Engineer: What surface of the target does this nanobody cover?

Analyst: The target is a bacterial glutaredoxin, and the nanobody covers a patch of beta sheet with the loops and helices around it. All the structures and binding effects we discuss are computed rather than measured.

Engineer: The target sequence is: MSQTAKVTMVKKNPCPYCERAMTFFENRGVKVDLIDLTGKPDELMEWKTRTGWMTVPIIMIGDKLIGGYTDLKALDEEGTLDALLKG

The starting binder is: EVQLVESGGGVVQPGGSLRLSCAASGFTIRFYWMSWVRQAPGKGPEWVSRIVGVRGTTYYADSVKGRFTISRDNSKNTLYLQMNSLRPEDTALYYCARWDVLRGEIDSSSQGTLVTVSS

Structure prediction before any mutation:
Amino acid sequence: MSQTAKVTMVKKNPCPYCERAMTFFENRGVKVDLIDLTGKPDELMEWKTRTGWMTVPIIMIGDKLIGGYTDLKALDEEGTLDALLKG
Amino acid sequence: EVQLVESGGGVVQPGGSLRLSCAASGFTIRFYWMSWVRQAPGKGPEWVSRIVGVRGTTYYADSVKGRFTISRDNSKNTLYLQMNSLRPEDTALYYCARWDVLRGEIDSSSQGTLVTVSS
Repeated sequence: MSQTAKVTMVKKNPCPYCERAMTFFENRGVKVDLIDLTGKPDELMEWKTRTGWMTVPIIMIGDKLIGGYTDLKALDEEGTLDALLKG
Repeated sequence: EVQLVESGGGVVQPGGSLRLSCAASGFTIRFYWMSWVRQAPGKGPEWVSRIVGVRGTTYYADSVKGRFTISRDNSKNTLYLQMNSLRPEDTALYYCARWDVLRGEIDSSSQGTLVTVSS
């Protein structure tokens, strides 16, 4: 399965849901552009404001806002995630 | 092409209800931050409500909390605003908007539907 869409994840530490999302993508061989804002609360708030998603992780595929880990899982469970990753 | 077409505006007495609809084409609303915005006569635009994320997390302006409900029907690619307990201060042009999360700004909006609350 090829990946053509860019996956972006904004995170900080500690964040158990961020770790779950990273493991999920790793197990699938999905490349993730990780933006780690640990210790950078102003930058993290800027990302939350810009995307409208107010928790971490913030997950985007291309220009599409997925949300957090549970939103990612919902796409996987319904069988639509692979199509999004192909672009 | 991206299009947003709203409907459901009208005249209603204080305490009444209206349901606005916003039909989207050219994109899948589920994957975008969608919002309702209103503009009262002589005033600037005011964010009313937004829905974000695949499972549909909702947010509201303090002025409408408990009275307005944003929702969407992904199978119809349509956004809704249920407005209850309407007040004269809610009188405005209401439109729906799509947010560009990469640029941090609205990139598409509908023309607007007038909601008038008067006795």

Numbering runs sequentially along each chain, with no antibody scheme. The first trial changes the binder's G to L at position 53, in CDR2. What happens?

Analyst: Computed binding goes down sharply. The glycine lightly brushes target W53, L65, I66, G67 and D71, and with leucine the binder cannot be placed reliably. There is probably too little room for the side chain.

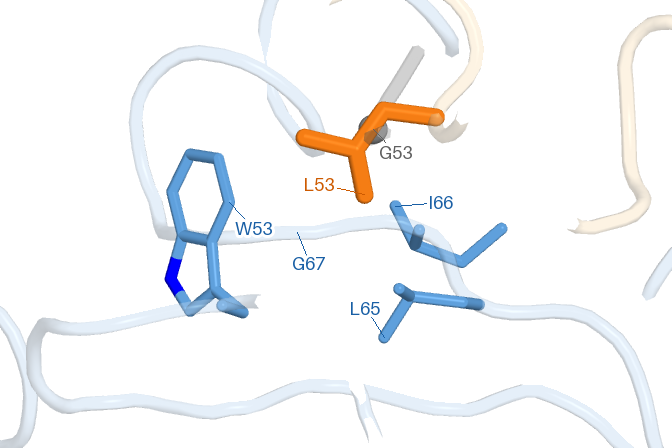
G to L at position 53, with the old residue gray, the new one orange, and target W53, L65, I66 and G67 blue. Each close-up shows one of several predicted models, with close polar atoms joined by dashes; the text counts only contacts that most of the models share.

Engineer: What about E to R at position 105, in CDR3?

Analyst: Computed binding holds about level, so glutamate stays. Neither residue keeps a contact with the target, which may be why reversing the charge matters so little.

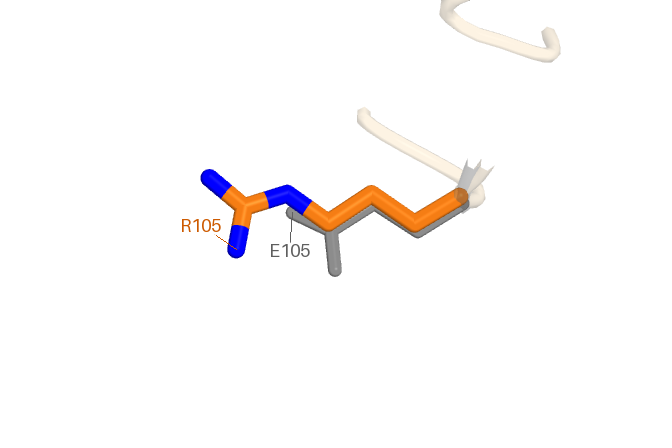
E to R at position 105, with no target residue near enough to draw.

Engineer: And G to A at position 53?

Analyst: Computed binding goes far down. Alanine rests against target L65, but binder V52 loses that same partner, and binder V54 loses its backbone hydrogen bond to target I66 and its contact with L75. Despite new contacts elsewhere, even a methyl group appears to unseat the loop.

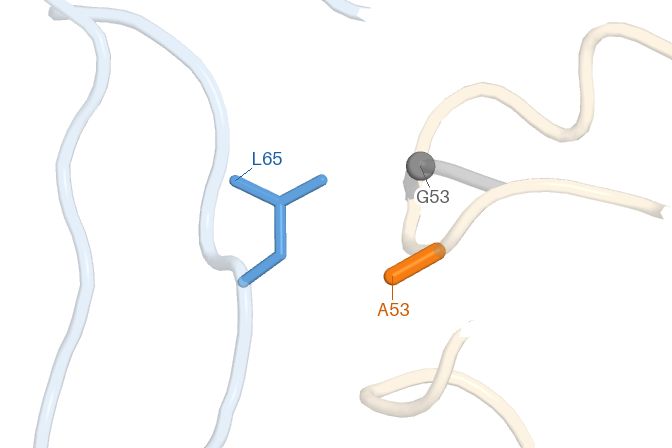
G to A at position 53 beside target L65, with the old binder overlaid on the new pose.

Engineer: How does V to N at position 54 fare?

Analyst: It sends computed binding steeply down. Valine lies against target I66 and L75 and bonds to the I66 backbone, whereas asparagine yields no dependable pose. A small polar amide may suit that greasy patch poorly.

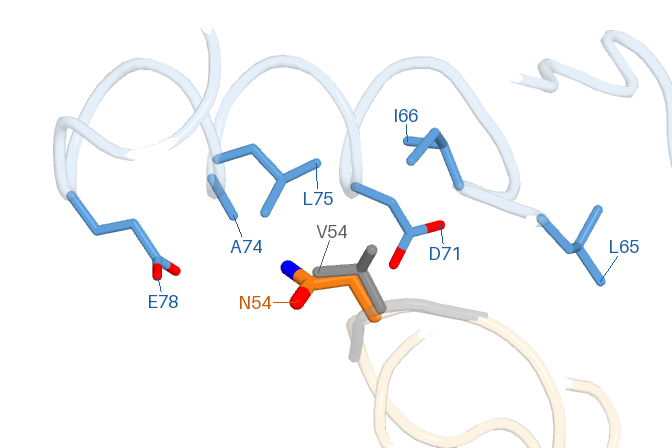
V to N at position 54, near target I66, D71 and L75.

Engineer: What does L to G at position 102, in CDR3, do?

Analyst: Computed binding goes down. Leucine leans on target D63, while glycine only grazes target R50. Lost packing and a more flexible loop could both contribute.

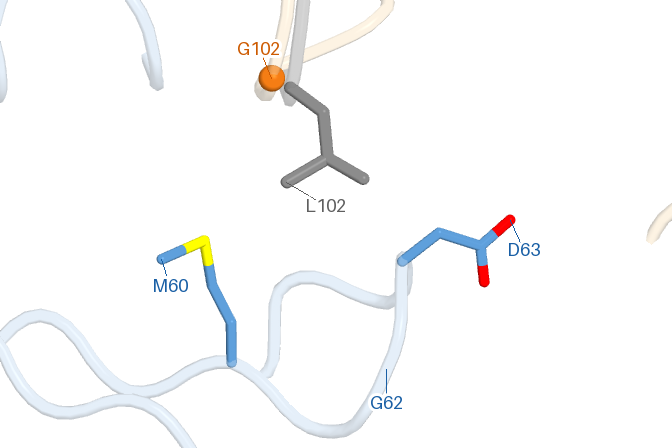
L to G at position 102, with target M60, G62 and D63.

Engineer: And T to R at position 57, in CDR2?

Analyst: Computed binding goes up a great deal, and this design replaces the starting one as the running best. Like threonine, arginine lies against target W53, but it also hydrogen bonds to target T55. Its length plausibly lets it cover the ring while its tip reaches a polar partner.

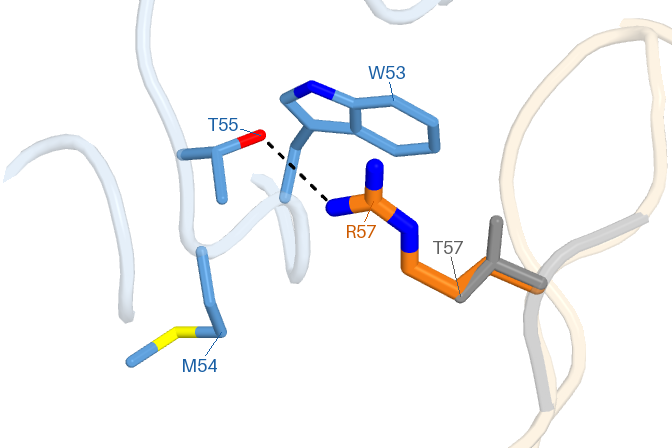
T to R at position 57, with target W53, M54 and T55.

Engineer: With R57 carried forward, what about G to V at position 104?

Analyst: That takes computed binding down. Valine presses on target R50, which glycine only skims, and binder F31 gains contact with target I66. These added contacts do not explain the loss, though CDR3 may need glycine's backbone freedom.

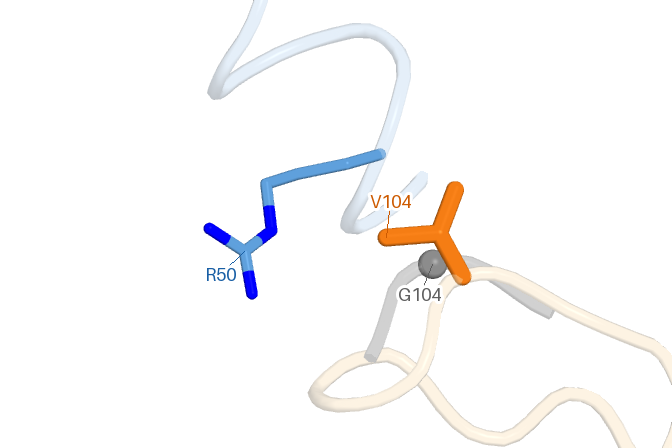
G to V at position 104, beside target R50.

Engineer: How about R to Y at position 57?

Analyst: Computed binding goes down. Tyrosine keeps the contact with target W53 but lacks the hydrogen bond to T55, and binder V54 comes away from target D71. Covering the tryptophan seems to be only part of what arginine offers.

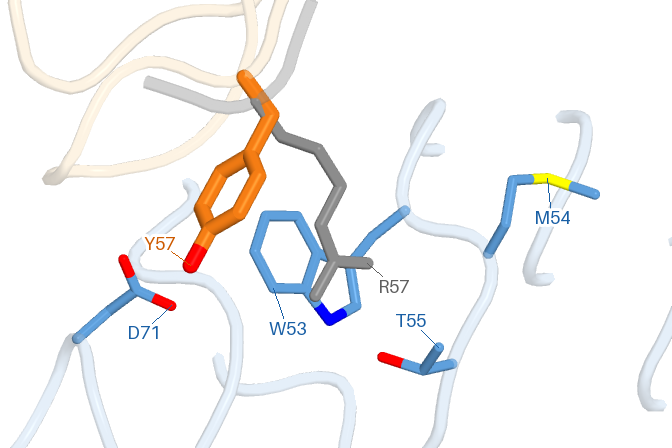
R to Y at position 57, with target W53, M54, T55 and D71.

Engineer: What follows from V to Y at position 52, also in CDR2?

Analyst: Computed binding goes down heavily. Tyrosine retains valine's contacts with target G52, W53 and L65 and adds a hydrogen bond to the G52 backbone. However, binder R57 loses its bond to target T55, and binder F31 and V54 lose contact with target L75 and D71, respectively. The larger ring probably shifts its neighbors.

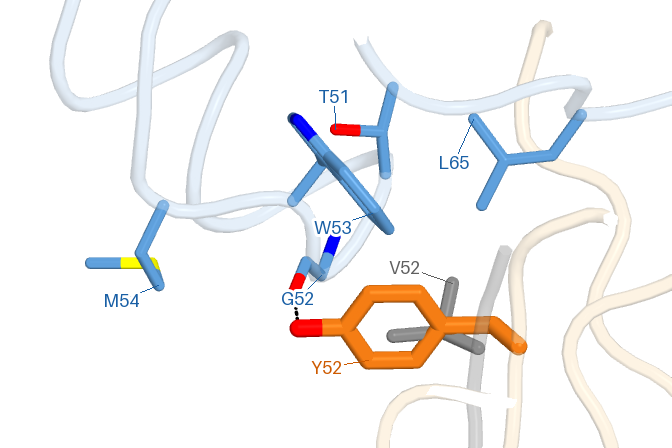
V to Y at position 52, near target G52, W53 and L65.

Engineer: And R to G at position 30, in CDR1?

Analyst: Computed binding goes a long way down. Arginine forms a salt bridge with E78 on a target helix, and glycine makes no lasting contact. The charge pair looks important, although glycine could also loosen the loop.

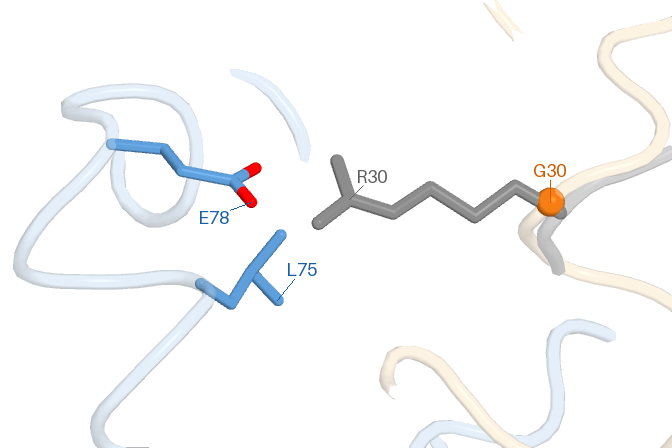
R to G at position 30, with target L75 and E78.

Engineer: What does R to K at position 57 give?

Analyst: It brings computed binding down. Lysine keeps the positive charge and the contact with target W53, but misses the hydrogen bond to target T55. Threonine and tyrosine miss it too, which suggests that arginine's broad, hydrogen-donating tip matters beyond its charge.

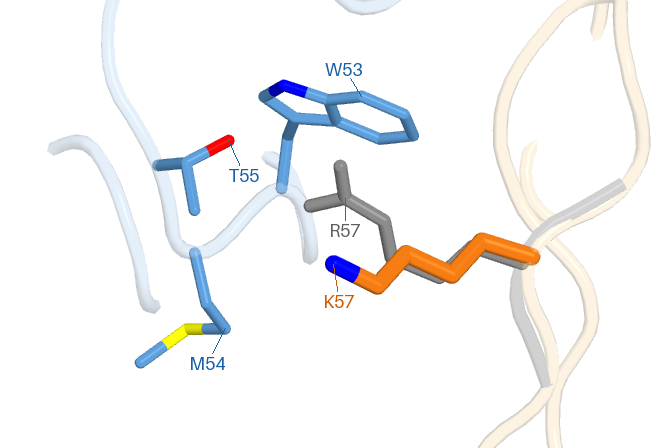
R to K at position 57, with target W53, M54 and T55.

Engineer: How does V to Y at position 54 turn out?

Analyst: Computed binding is essentially unchanged, and valine stays. Tyrosine preserves the backbone bond to target I66 and the packing against I66, D71 and L75. It also reaches target A74 and hydrogen bonds to E78, with no evident net benefit. Unlike asparagine, it offers a broad nonpolar face, which may be why it is tolerated.

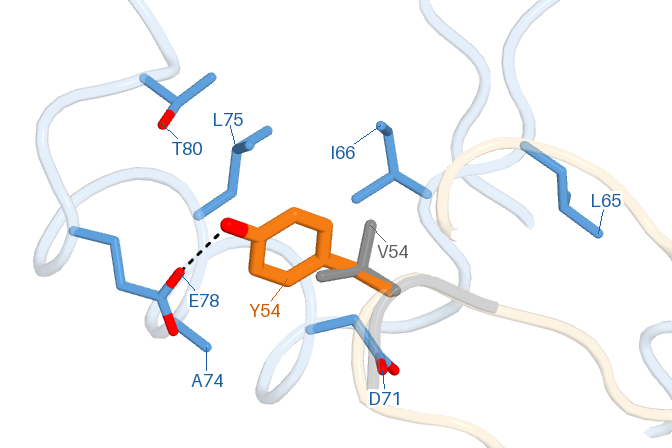
V to Y at position 54, near target I66, A74, L75 and E78.

Engineer: And W to E at position 99, at the start of CDR3?

Analyst: Computed binding goes down drastically. Tryptophan hydrogen bonds to the backbone of target R50, and with glutamate no trustworthy arrangement emerges. The change removes both a donor and a large ring while adding charge, so the cause is uncertain.

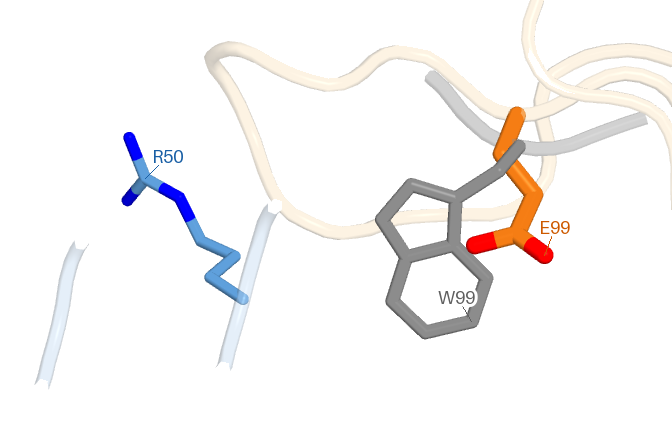
W to E at position 99, beside target R50.

Engineer: What about F to P at position 31, in CDR1?

Analyst: This drives computed binding far down. Phenylalanine nestles against target K64, L75 and L84, and its backbone bonds to that of L65 on the target strand. The proline design has no reliable pose, perhaps because proline lacks both the aromatic ring and a backbone amide hydrogen.

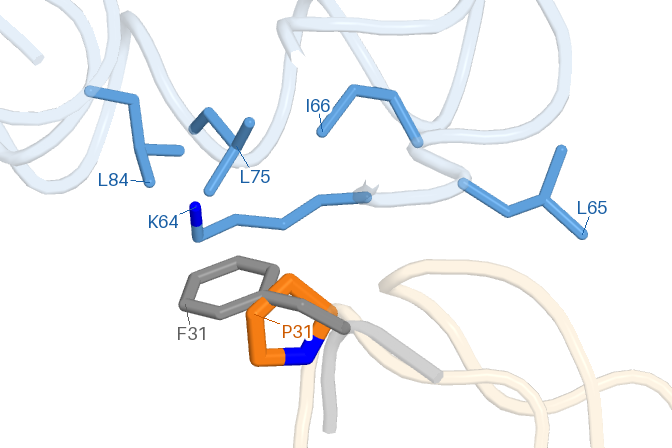
F to P at position 31, near target K64, L65, L75 and L84.

Engineer: And Y to L at position 32?

Analyst: Computed binding goes down sharply. Tyrosine hydrogen bonds to target D63 and lies against D63 and K64, while leucine holds no stable contact. Binder F31 picks up target I66, but that apparently cannot replace the tyrosine's reach and hydroxyl.

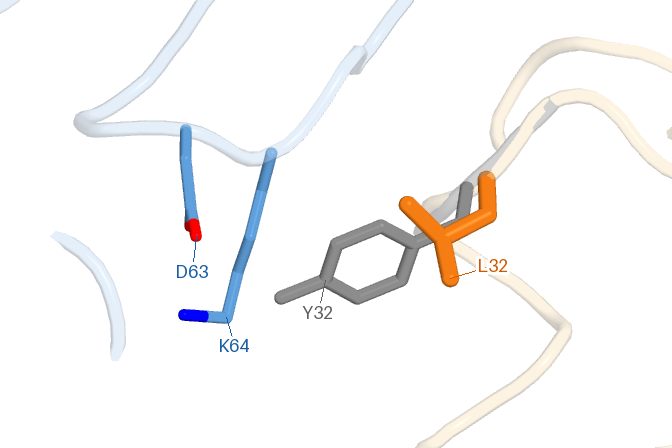
Y to L at position 32, with target D63 and K64.

Engineer: How does V to H at position 52 compare with the running best?

Analyst: Computed binding goes down by a wide margin. Histidine keeps the contacts with target G52, W53 and L65 and bonds to the G52 backbone. Binder V54 gains a hydrogen bond to target D71, while binder Y32 loses target K64. That hardly explains so large a drop, but together with the tyrosine result it suggests that polar rings fit poorly here.

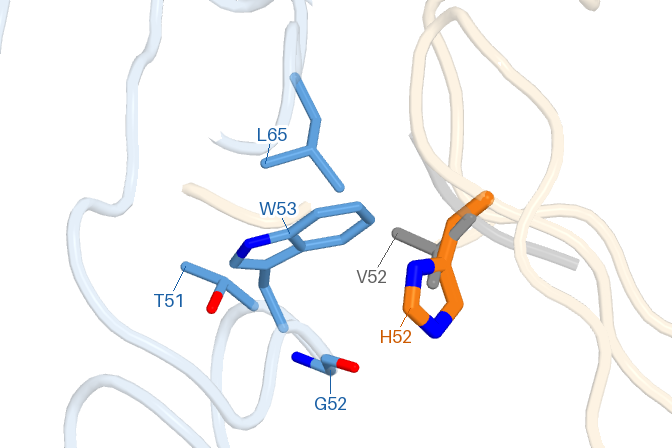
V to H at position 52, with target T51, G52, W53 and L65.

Engineer: What does W to L at position 33, in CDR1, do?

Analyst: Computed binding goes up, making this the running best. Tryptophan rests on target R50, T51 and G52, whereas leucine just brushes R50 and T51. Binder L102 trades target D63 for M60, binder V52 loses target G52, and binder W99 loses its bond to target R50. The contacts offer no clear reason for the gain, though a smaller side chain may let CDR3 settle more comfortably.

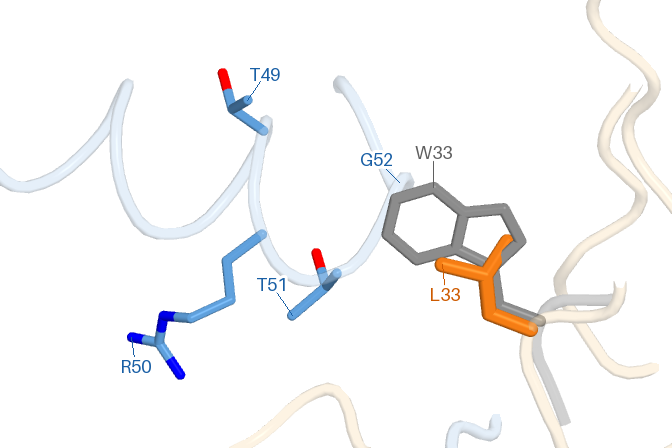
W to L at position 33, near target R50, T51 and G52.

Engineer: With L33 carried forward too, what about V to E at position 101?

Analyst: Computed binding goes down. Valine touches target T51 and M60 and makes a backbone hydrogen bond with R50. Glutamate keeps the packing and adds target L65, but loses that bond. Binder W99 regains its bond to target R50, and binder Y32 loses target K64. Placing a charge against methionine and leucine is probably costly.

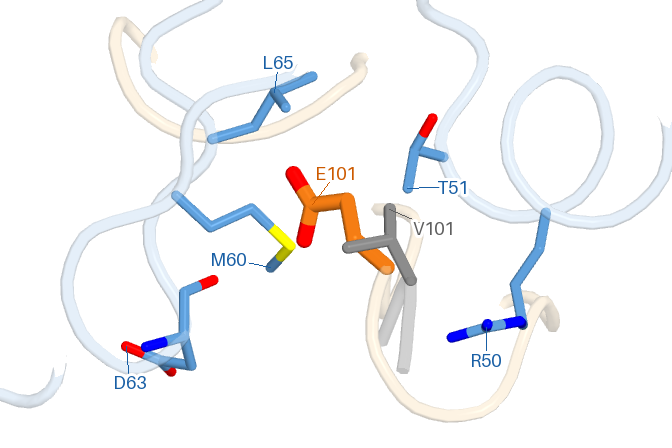
V to E at position 101, near target R50, T51, M60 and L65.

Engineer: And F to Y at position 31?

Analyst: Computed binding stays about the same, so phenylalanine remains. Tyrosine loses target L75 but keeps K64, L84 and the backbone bond with L65. Either aromatic ring seems to serve.

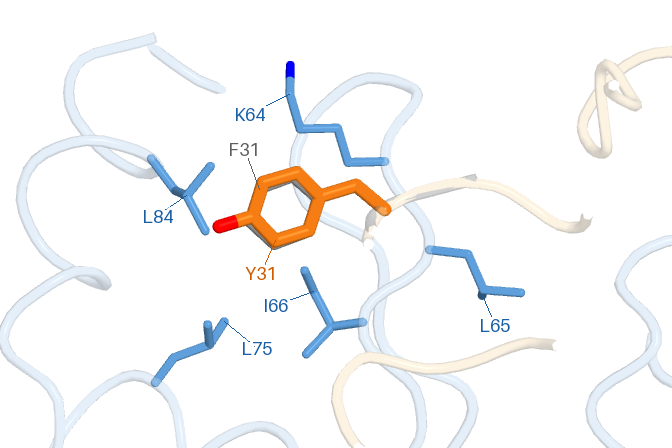
F to Y at position 31, near target K64, L65, L75 and L84.

Engineer: Which design is best overall?

Analyst: The one combining T to R at position 57 with W to L at position 33. Its computed binding is far above that of the start, and its interface is predicted with confidence.

Its sequence is: EVQLVESGGGVVQPGGSLRLSCAASGFTIRFYLMSWVRQAPGKGPEWVSRIVGVRGRTYYADSVKGRFTISRDNSKNTLYLQMNSLRPEDTALYYCARWDVLRGEIDSSSQGTLVTVSS

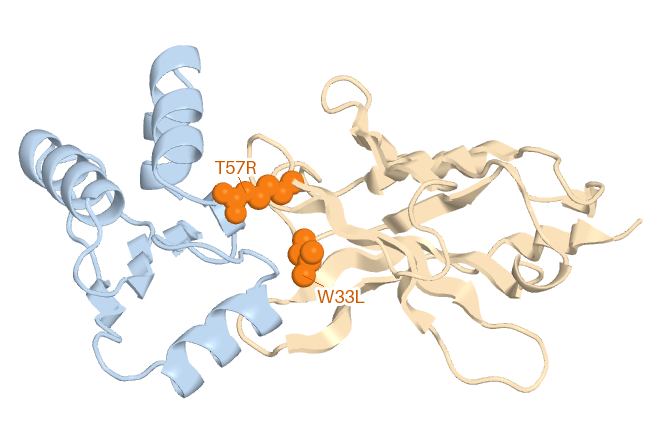
The final complex, with the target pale blue, the binder pale orange, and binder L33 and R57 as orange spheres.

Engineer: So what does this target want from a binder?

Analyst: The predictions favor backbone hydrogen bonds from binder positions 31 and 54 to target L65 and I66, with an aromatic ring at 31 and valine or tyrosine at 54. Around that core, they favor binder R30 pairing with target E78, binder Y32 bonding to target D63, and binder R57 lying on target W53 while reaching T55. In CDR3 they prefer nonpolar V101 and L102 against target M60. Binder R55 and Y59 also sit in the modelled interface, but no trial tests them.

More bulk or more contacts need not raise computed binding: the predictions prefer valine at binder position 52, glycine at 53 and 104, and leucine over tryptophan at 33. They argue against proline at 31, polar rings at 52, asparagine at 54, and glutamate at 99 or 101.